# Mutating a nanobody against a VapC toxin

The target is a VapC family toxin from a type II toxin-antitoxin system of Acidocella sp.

Target sequence: MVLLDTPSLLWWINRDNKLSPRALGAIEAERPGGEIIVSTLSAYQIARWVHEGRLELSMSPADWFARLQAAPEITLAPIDAPLALQAAPLPLAHAAARLLIAQARRLNCPLITQNPALAGAGLAKIIW

Starting nanobody (VHH) sequence: QVQLVESGGGLVQAGDSLRLSCAASGRDPNIAVAGWFRQALGKEREFVAVIVLRSGRLYYTDSVKGRFTISRDNAKNTVYLQMNSLKPEDTAVYYCARIAGIWSREDLSPDKVNYWGQGTQVTVSS

Residues are numbered sequentially along each chain, not by an antibody scheme. All structures and binding changes here are computed, and none is confirmed by experiment.

## The site

The nanobody's binding loops, CDR1 to CDR3, gather around a short target strand, Leu55 to Leu57. Binder Trp103 pairs backbone to backbone with target Glu56, whose side chain forms a salt bridge with binder Arg57. Binder Ile102 rests on an adjoining hydrophobic patch, while binder Asp107 and Lys112 meet a charged target loop carrying Asp16 and Lys18.

Each mutant is made from, and compared with, the working design: the best so far, initially the starting nanobody.

## Asn30Tyr

Predicted binding with Asn30Tyr worsens. In CDR1, Asn30 only grazes target Ser58 and Met59. The tyrosine mutant cannot be placed reliably on the target, and those light contacts do not explain the loss. Asn30 stays.

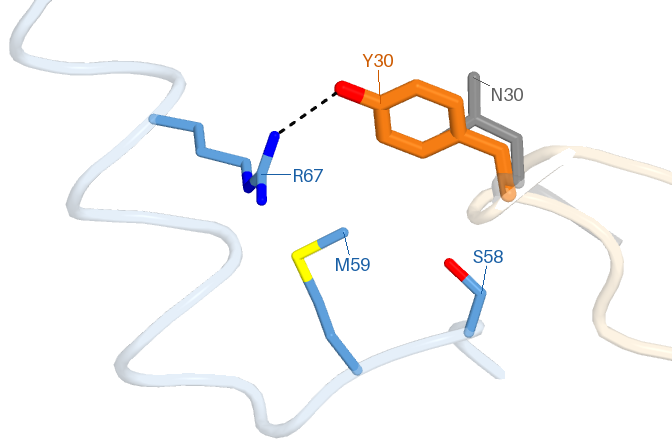
Asn30Tyr near target Ser58, Met59 and Arg67, with the old side chain gray, the new one orange and target residues blue. Throughout, dashed lines are the polar contacts of just the one model drawn; a bond that most other predictions lack is treated as absent in the text.

## Ile102Leu and Arg105Asn

Together, Ile102Leu and Arg105Asn make predicted binding weaker. In CDR3, Ile102 lies against target Leu10, Ile13, Asn14, Leu55, Leu57 and Trp64, while binder Arg105 brushes target Gly53 and Arg54. Leucine moves a branch point and asparagine removes a charge. The resulting binding mode is uncertain, and neither mutation can be blamed alone. Both are dropped.

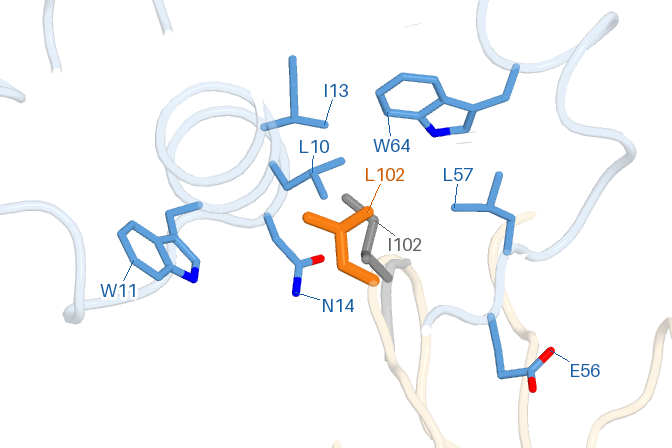
Ile102Leu, overlaid on the earlier design's pose, among target Leu10, Asn14, Leu57 and Trp64.

## Asp107Ile

The predicted consequence of Asp107Ile is weakened binding. Asp107 in CDR3 forms a salt bridge with target Lys18 but sits near the like charge of target Asp16. Isoleucine can provide neither attraction nor repulsion. The bridge may matter more, though there is no dependable structure to check. Asp107 remains.

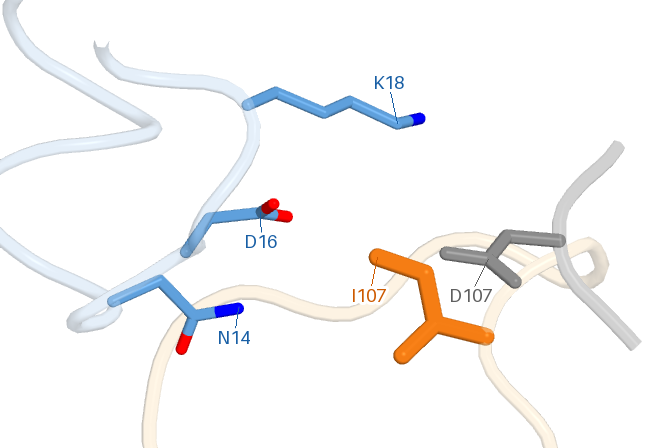
Asp107Ile beside target Asn14, Asp16 and Lys18.

## Asn30Leu

With Asn30Leu, the nanobody is expected to bind more weakly than the working design. Leucine puts a hydrocarbon of similar size in place of the amide near target Ser58 and Met59. Polarity might matter here, but the new contacts are unresolved. The mutation is set aside.

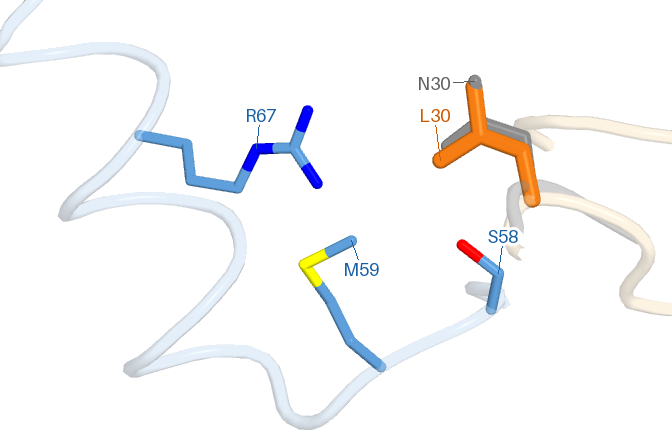
Asn30Leu near target Ser58, Met59 and Arg67.

## Tyr59Phe

The Tyr59Phe mutant is modelled to bind less tightly than the working design. Tyr59 in CDR2 lightly touches target Gly53 and Glu56. Phenylalanine lacks only the hydroxyl, suggesting that this group is useful near those polar partners, although the mutant's placement is uncertain. Tyr59 is kept.

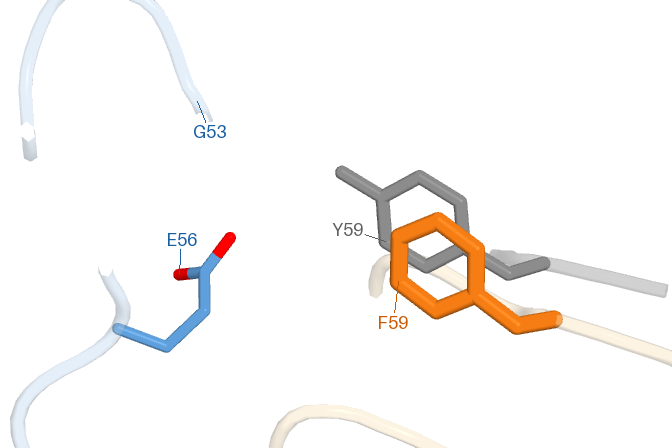
Tyr59Phe beside target Gly53 and Glu56.

## Ile102Val

The computed affinity of Ile102Val comes out behind that of the working design. Valine keeps the branching but is one carbon smaller, so it plausibly covers less of the patch around target Leu10 and Leu55. No trustworthy complex emerges, and the mutation is dropped.

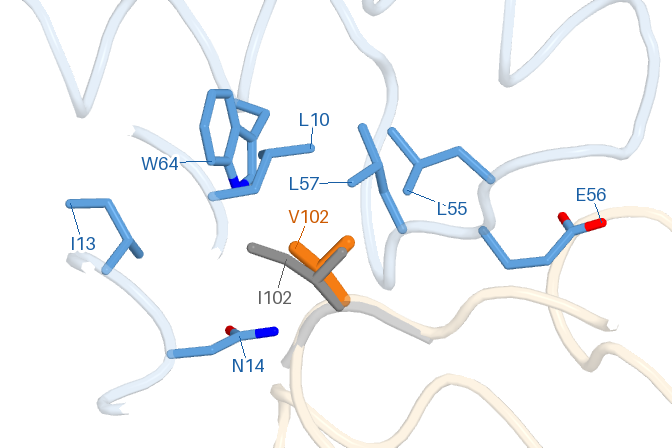
Ile102Val among target Leu10, Ile13, Leu55, Leu57 and Trp64.

## Ser55Asp

Modelled binding with Ser55Asp worsens. Ser55 in CDR2 just reaches target Glu56. Aspartate could bring two negative charges together, but without a reliable structure that remains an inference. Ser55 stays.

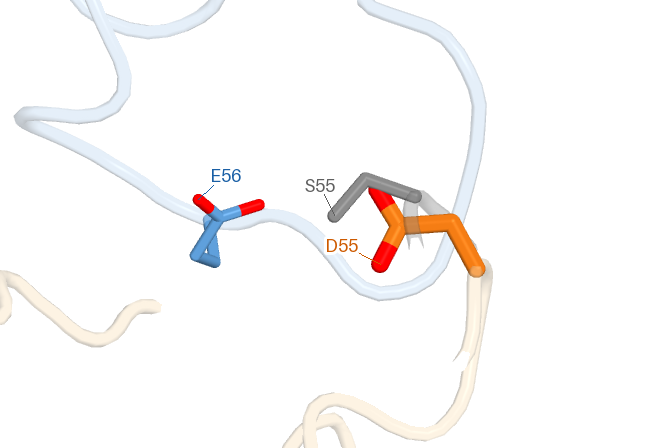
Ser55Asp beside target Glu56.

## Asn30Ser

Asn30Ser makes predicted binding weaker. Serine is small and polar, yet like tyrosine and leucine it leaves the binding mode unsettled. Polarity alone seems insufficient, and the faint contacts with target Ser58 and Met59 do not reveal why asparagine is preferred. It is retained.

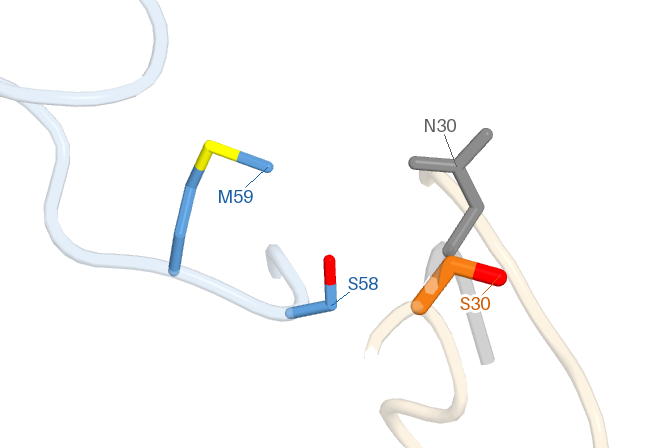
Asn30Ser near target Ser58 and Met59.

## Pro29Ile

The computed consequence of Pro29Ile is weakened binding. Pro29 hardly meets target Ser58, and the mutant has no clear placement. Because proline restricts the backbone, it may help by shaping CDR1. It remains in the working design.

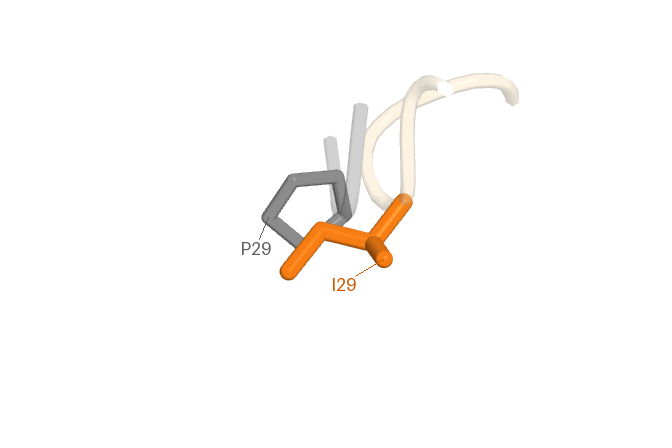
Pro29Ile, with no target residue close enough to be drawn.

## Arg105Gly

With Arg105Gly, the nanobody is predicted to bind more weakly than the working design. Arg105 only skims target Gly53 and Arg54, and the mutant's contacts cannot be established, so contacts offer little explanation. Glycine removes a charge and may loosen CDR3. Arg105 stays.

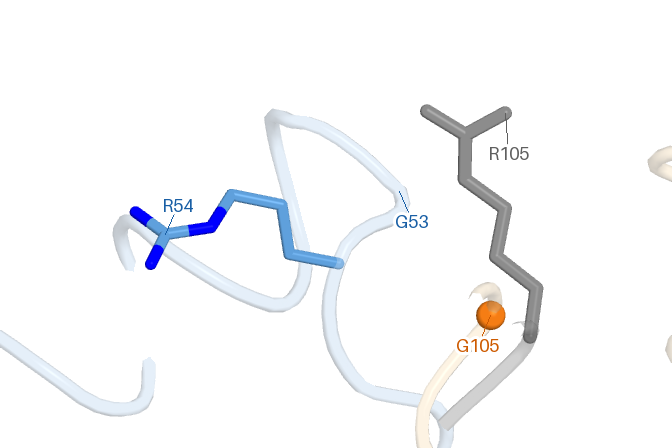
Arg105Gly near target Gly53 and Arg54.

## Asp107Glu

The Asp107Glu mutant is expected to bind less tightly than the working design. Glutamate keeps the charge that pairs with target Lys18 but is one carbon longer. Its position is uncertain, yet the result suggests that geometry matters as well as charge. Asp107 is kept.

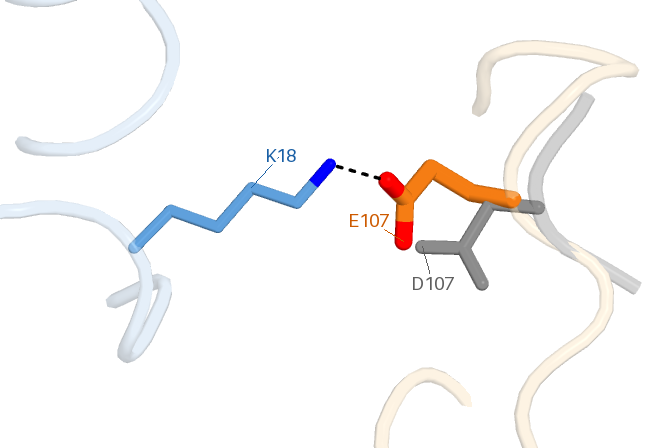
Asp107Glu beside target Lys18.

## Ser55Tyr

The predicted affinity of Ser55Tyr comes out behind that of the working design. A large ring replaces the serine bordering target Glu56, and no convincing complex results. Since aspartate also loses, this position may prefer a small, neutral side chain. Serine remains.

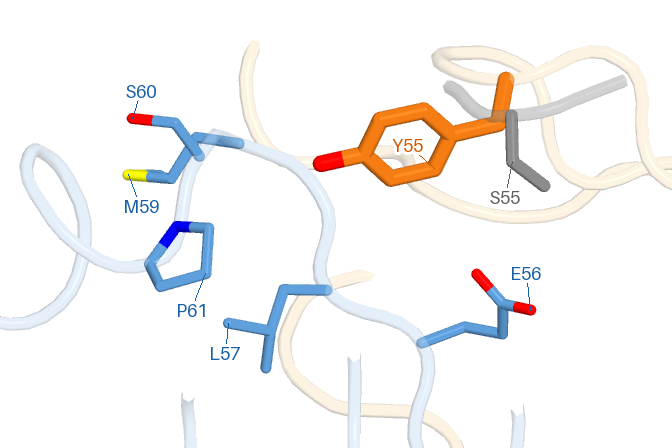
Ser55Tyr near target Glu56, Leu57, Met59, Ser60 and Pro61.

## Ile102Asp

Computed binding with Ile102Asp worsens. Isoleucine covers target Leu10, Leu55 and Leu57, which could do little to compensate a carboxylate for losing its surrounding water. That likely explains the loss, though the mutant's arrangement is unresolved. The mutation is discarded.

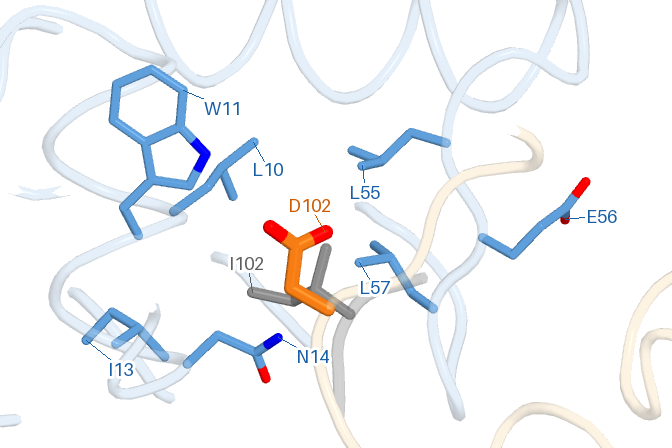
Ile102Asp, overlaid on the earlier design's pose, among target Leu10, Asn14, Leu55 and Leu57.

## Ala32Phe and Asp107Tyr

Together, Ala32Phe and Asp107Tyr make modelled binding weaker. Ala32 in CDR1 sits against target Ser58, where a ring might be crowded, and tyrosine cannot reproduce the salt bridge to target Lys18. With no reliable structure, either or both could be responsible. Neither is carried forward.

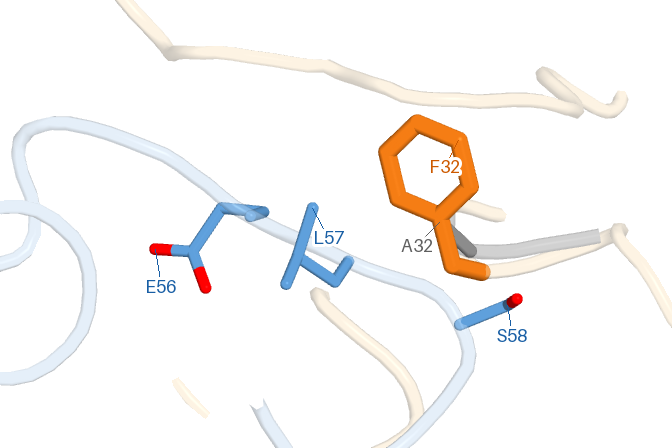
Ala32Phe, overlaid on the earlier design's pose, near target Glu56, Leu57 and Ser58.

## Ile102Phe and Lys112Arg

The predicted consequence of Ile102Phe with Lys112Arg is strengthened binding. Phe102 keeps the packing against target Leu10, Asn14 and Leu55, but gives up target Ile13, Leu57 and Trp64 and its backbone hydrogen bond to Asn14. Arg112, also in CDR3, preserves lysine's salt bridge with target Asp16.

Hydrogen bonds appear elsewhere: binder Tyr59 to target Glu56, the binder Ala100 backbone to target Asn14, and the binder Gly101 backbone to that of target Ser58. The loops may be settling into a better fit, but neither mutation can take the credit alone. Both enter the working design.

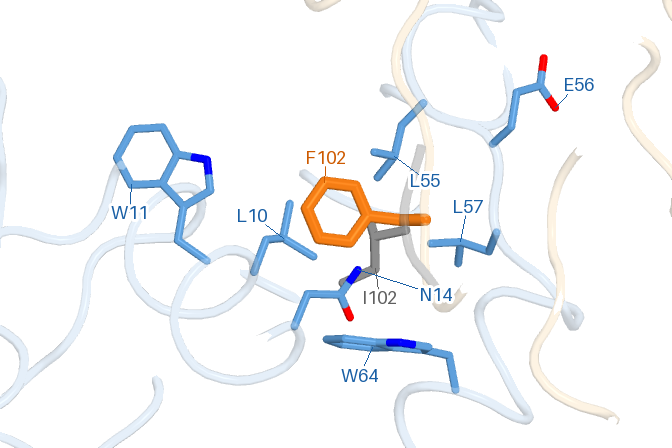
Ile102Phe among target Leu10, Trp11, Asn14 and Leu55.

## Val52Ala

With Val52Ala, the nanobody is predicted to bind far more strongly than the working design. This CDR2 position rests against target Glu56 before and after. The gains lie nearby: binder Ala32 now meets target Leu57, binder Val33 packs against target Glu56, and binder Ser55 hydrogen-bonds to that same glutamate. Removing two methyl groups probably lets CDR1 and CDR2 close in on the strand. Ala52 is carried forward.

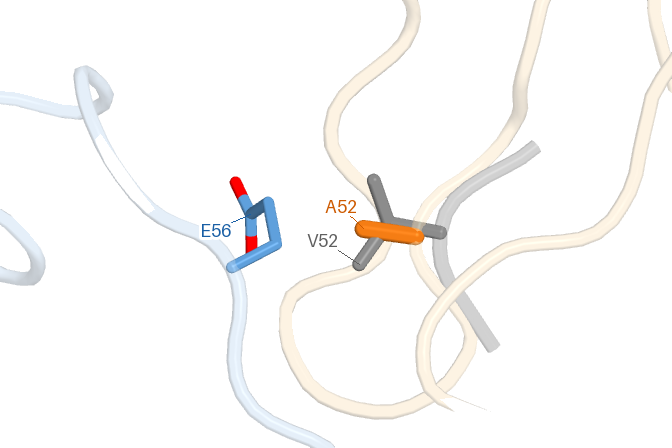
Val52Ala beside target Glu56.

## Ser104Phe

The Ser104Phe mutant is modelled to bind more tightly than the working design. Ser104 in CDR3 hydrogen-bonds to the backbone of target Arg54. Phenylalanine trades that bond for packing against target Leu10, Trp49 and Leu55, and burying this nonpolar surface apparently outweighs the loss.

Binder Phe102 also gains contact with target Trp11, and binder Glu106 with target Arg54, while binder Asp107 no longer sits close to target Asp16. Phe104 joins the working design.

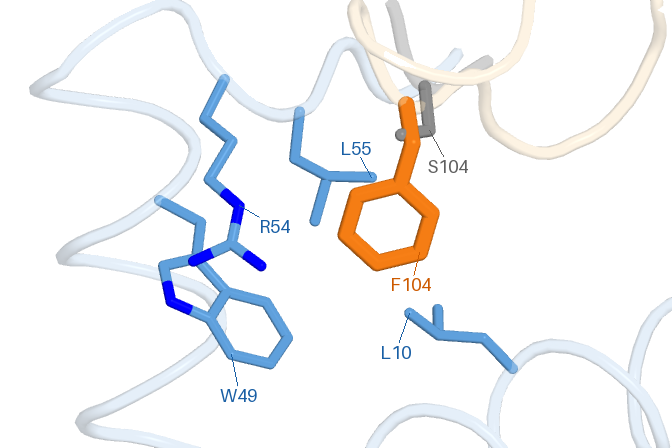
Ser104Phe among target Leu10, Trp49, Arg54 and Leu55.

## Asp107Met

The computed affinity of Asp107Met comes out behind that of the working design. Methionine loses the salt bridge with target Lys18 and finds no lasting contact in return. With target Asp16 already out of the way, there is presumably little repulsion left to relieve. Asp107 stays.

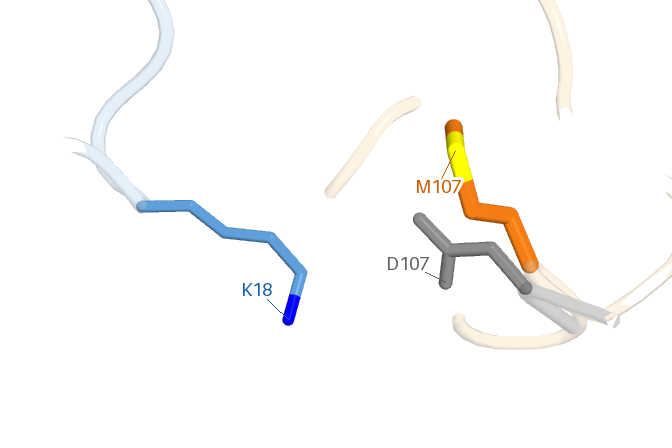
Asp107Met beside target Lys18.

## The final design

The best design carries Val52Ala, Ile102Phe, Ser104Phe and Lys112Arg. It is predicted to bind far better than the starting nanobody, and its interface is modelled with confidence.

Final sequence: QVQLVESGGGLVQAGDSLRLSCAASGRDPNIAVAGWFRQALGKEREFVAVIALRSGRLYYTDSVKGRFTISRDNAKNTVYLQMNSLKPEDTAVYYCARIAGFWFREDLSPDRVNYWGQGTQVTVSS

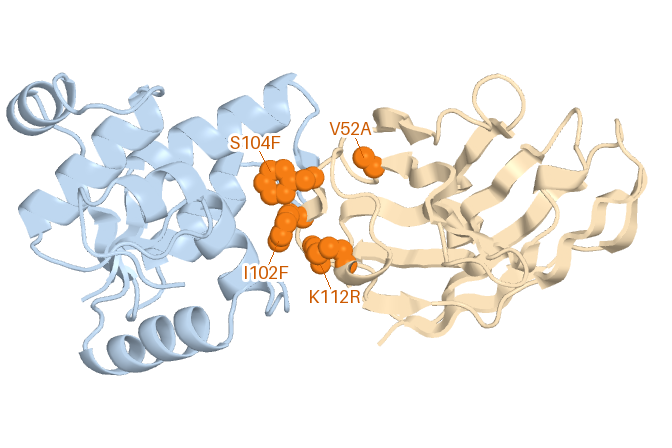
The whole final complex, with the target pale blue, the binder pale orange and the side chains that differ from the start as orange spheres.

## What this target wants from a binder

The predictions favor aromatic coverage of the hydrophobic patch. Binder Phe102 and Phe104 share target Leu10 and Leu55 and reach target Trp11 and Trp49, respectively, although the gain with Phe102 is never separated from Lys112Arg.

Along the target strand and its flanks, they favor a close, polar fit. Binder Gly101, Trp103 and Arg105 pair with the backbones of target Ser58, Glu56 and Arg54. Binder Ser55, Arg57 and Tyr59 surround target Glu56 with hydroxyls and a positive charge, and a small alanine at binder position 52 gives the largest predicted gain.

They also favor matched charges: binder Asp107 with target Lys18, binder Arg112 with target Asp16, and binder Glu106 with target Arg54.

On the binder, the predictions argue against a smaller or acidic residue at 102, bulk or negative charge at 55, removing the Tyr59 hydroxyl, and replacing Asp107, even with glutamate. They also favor keeping Pro29, Asn30 and Arg105, whose light starting contacts do not make them free to change.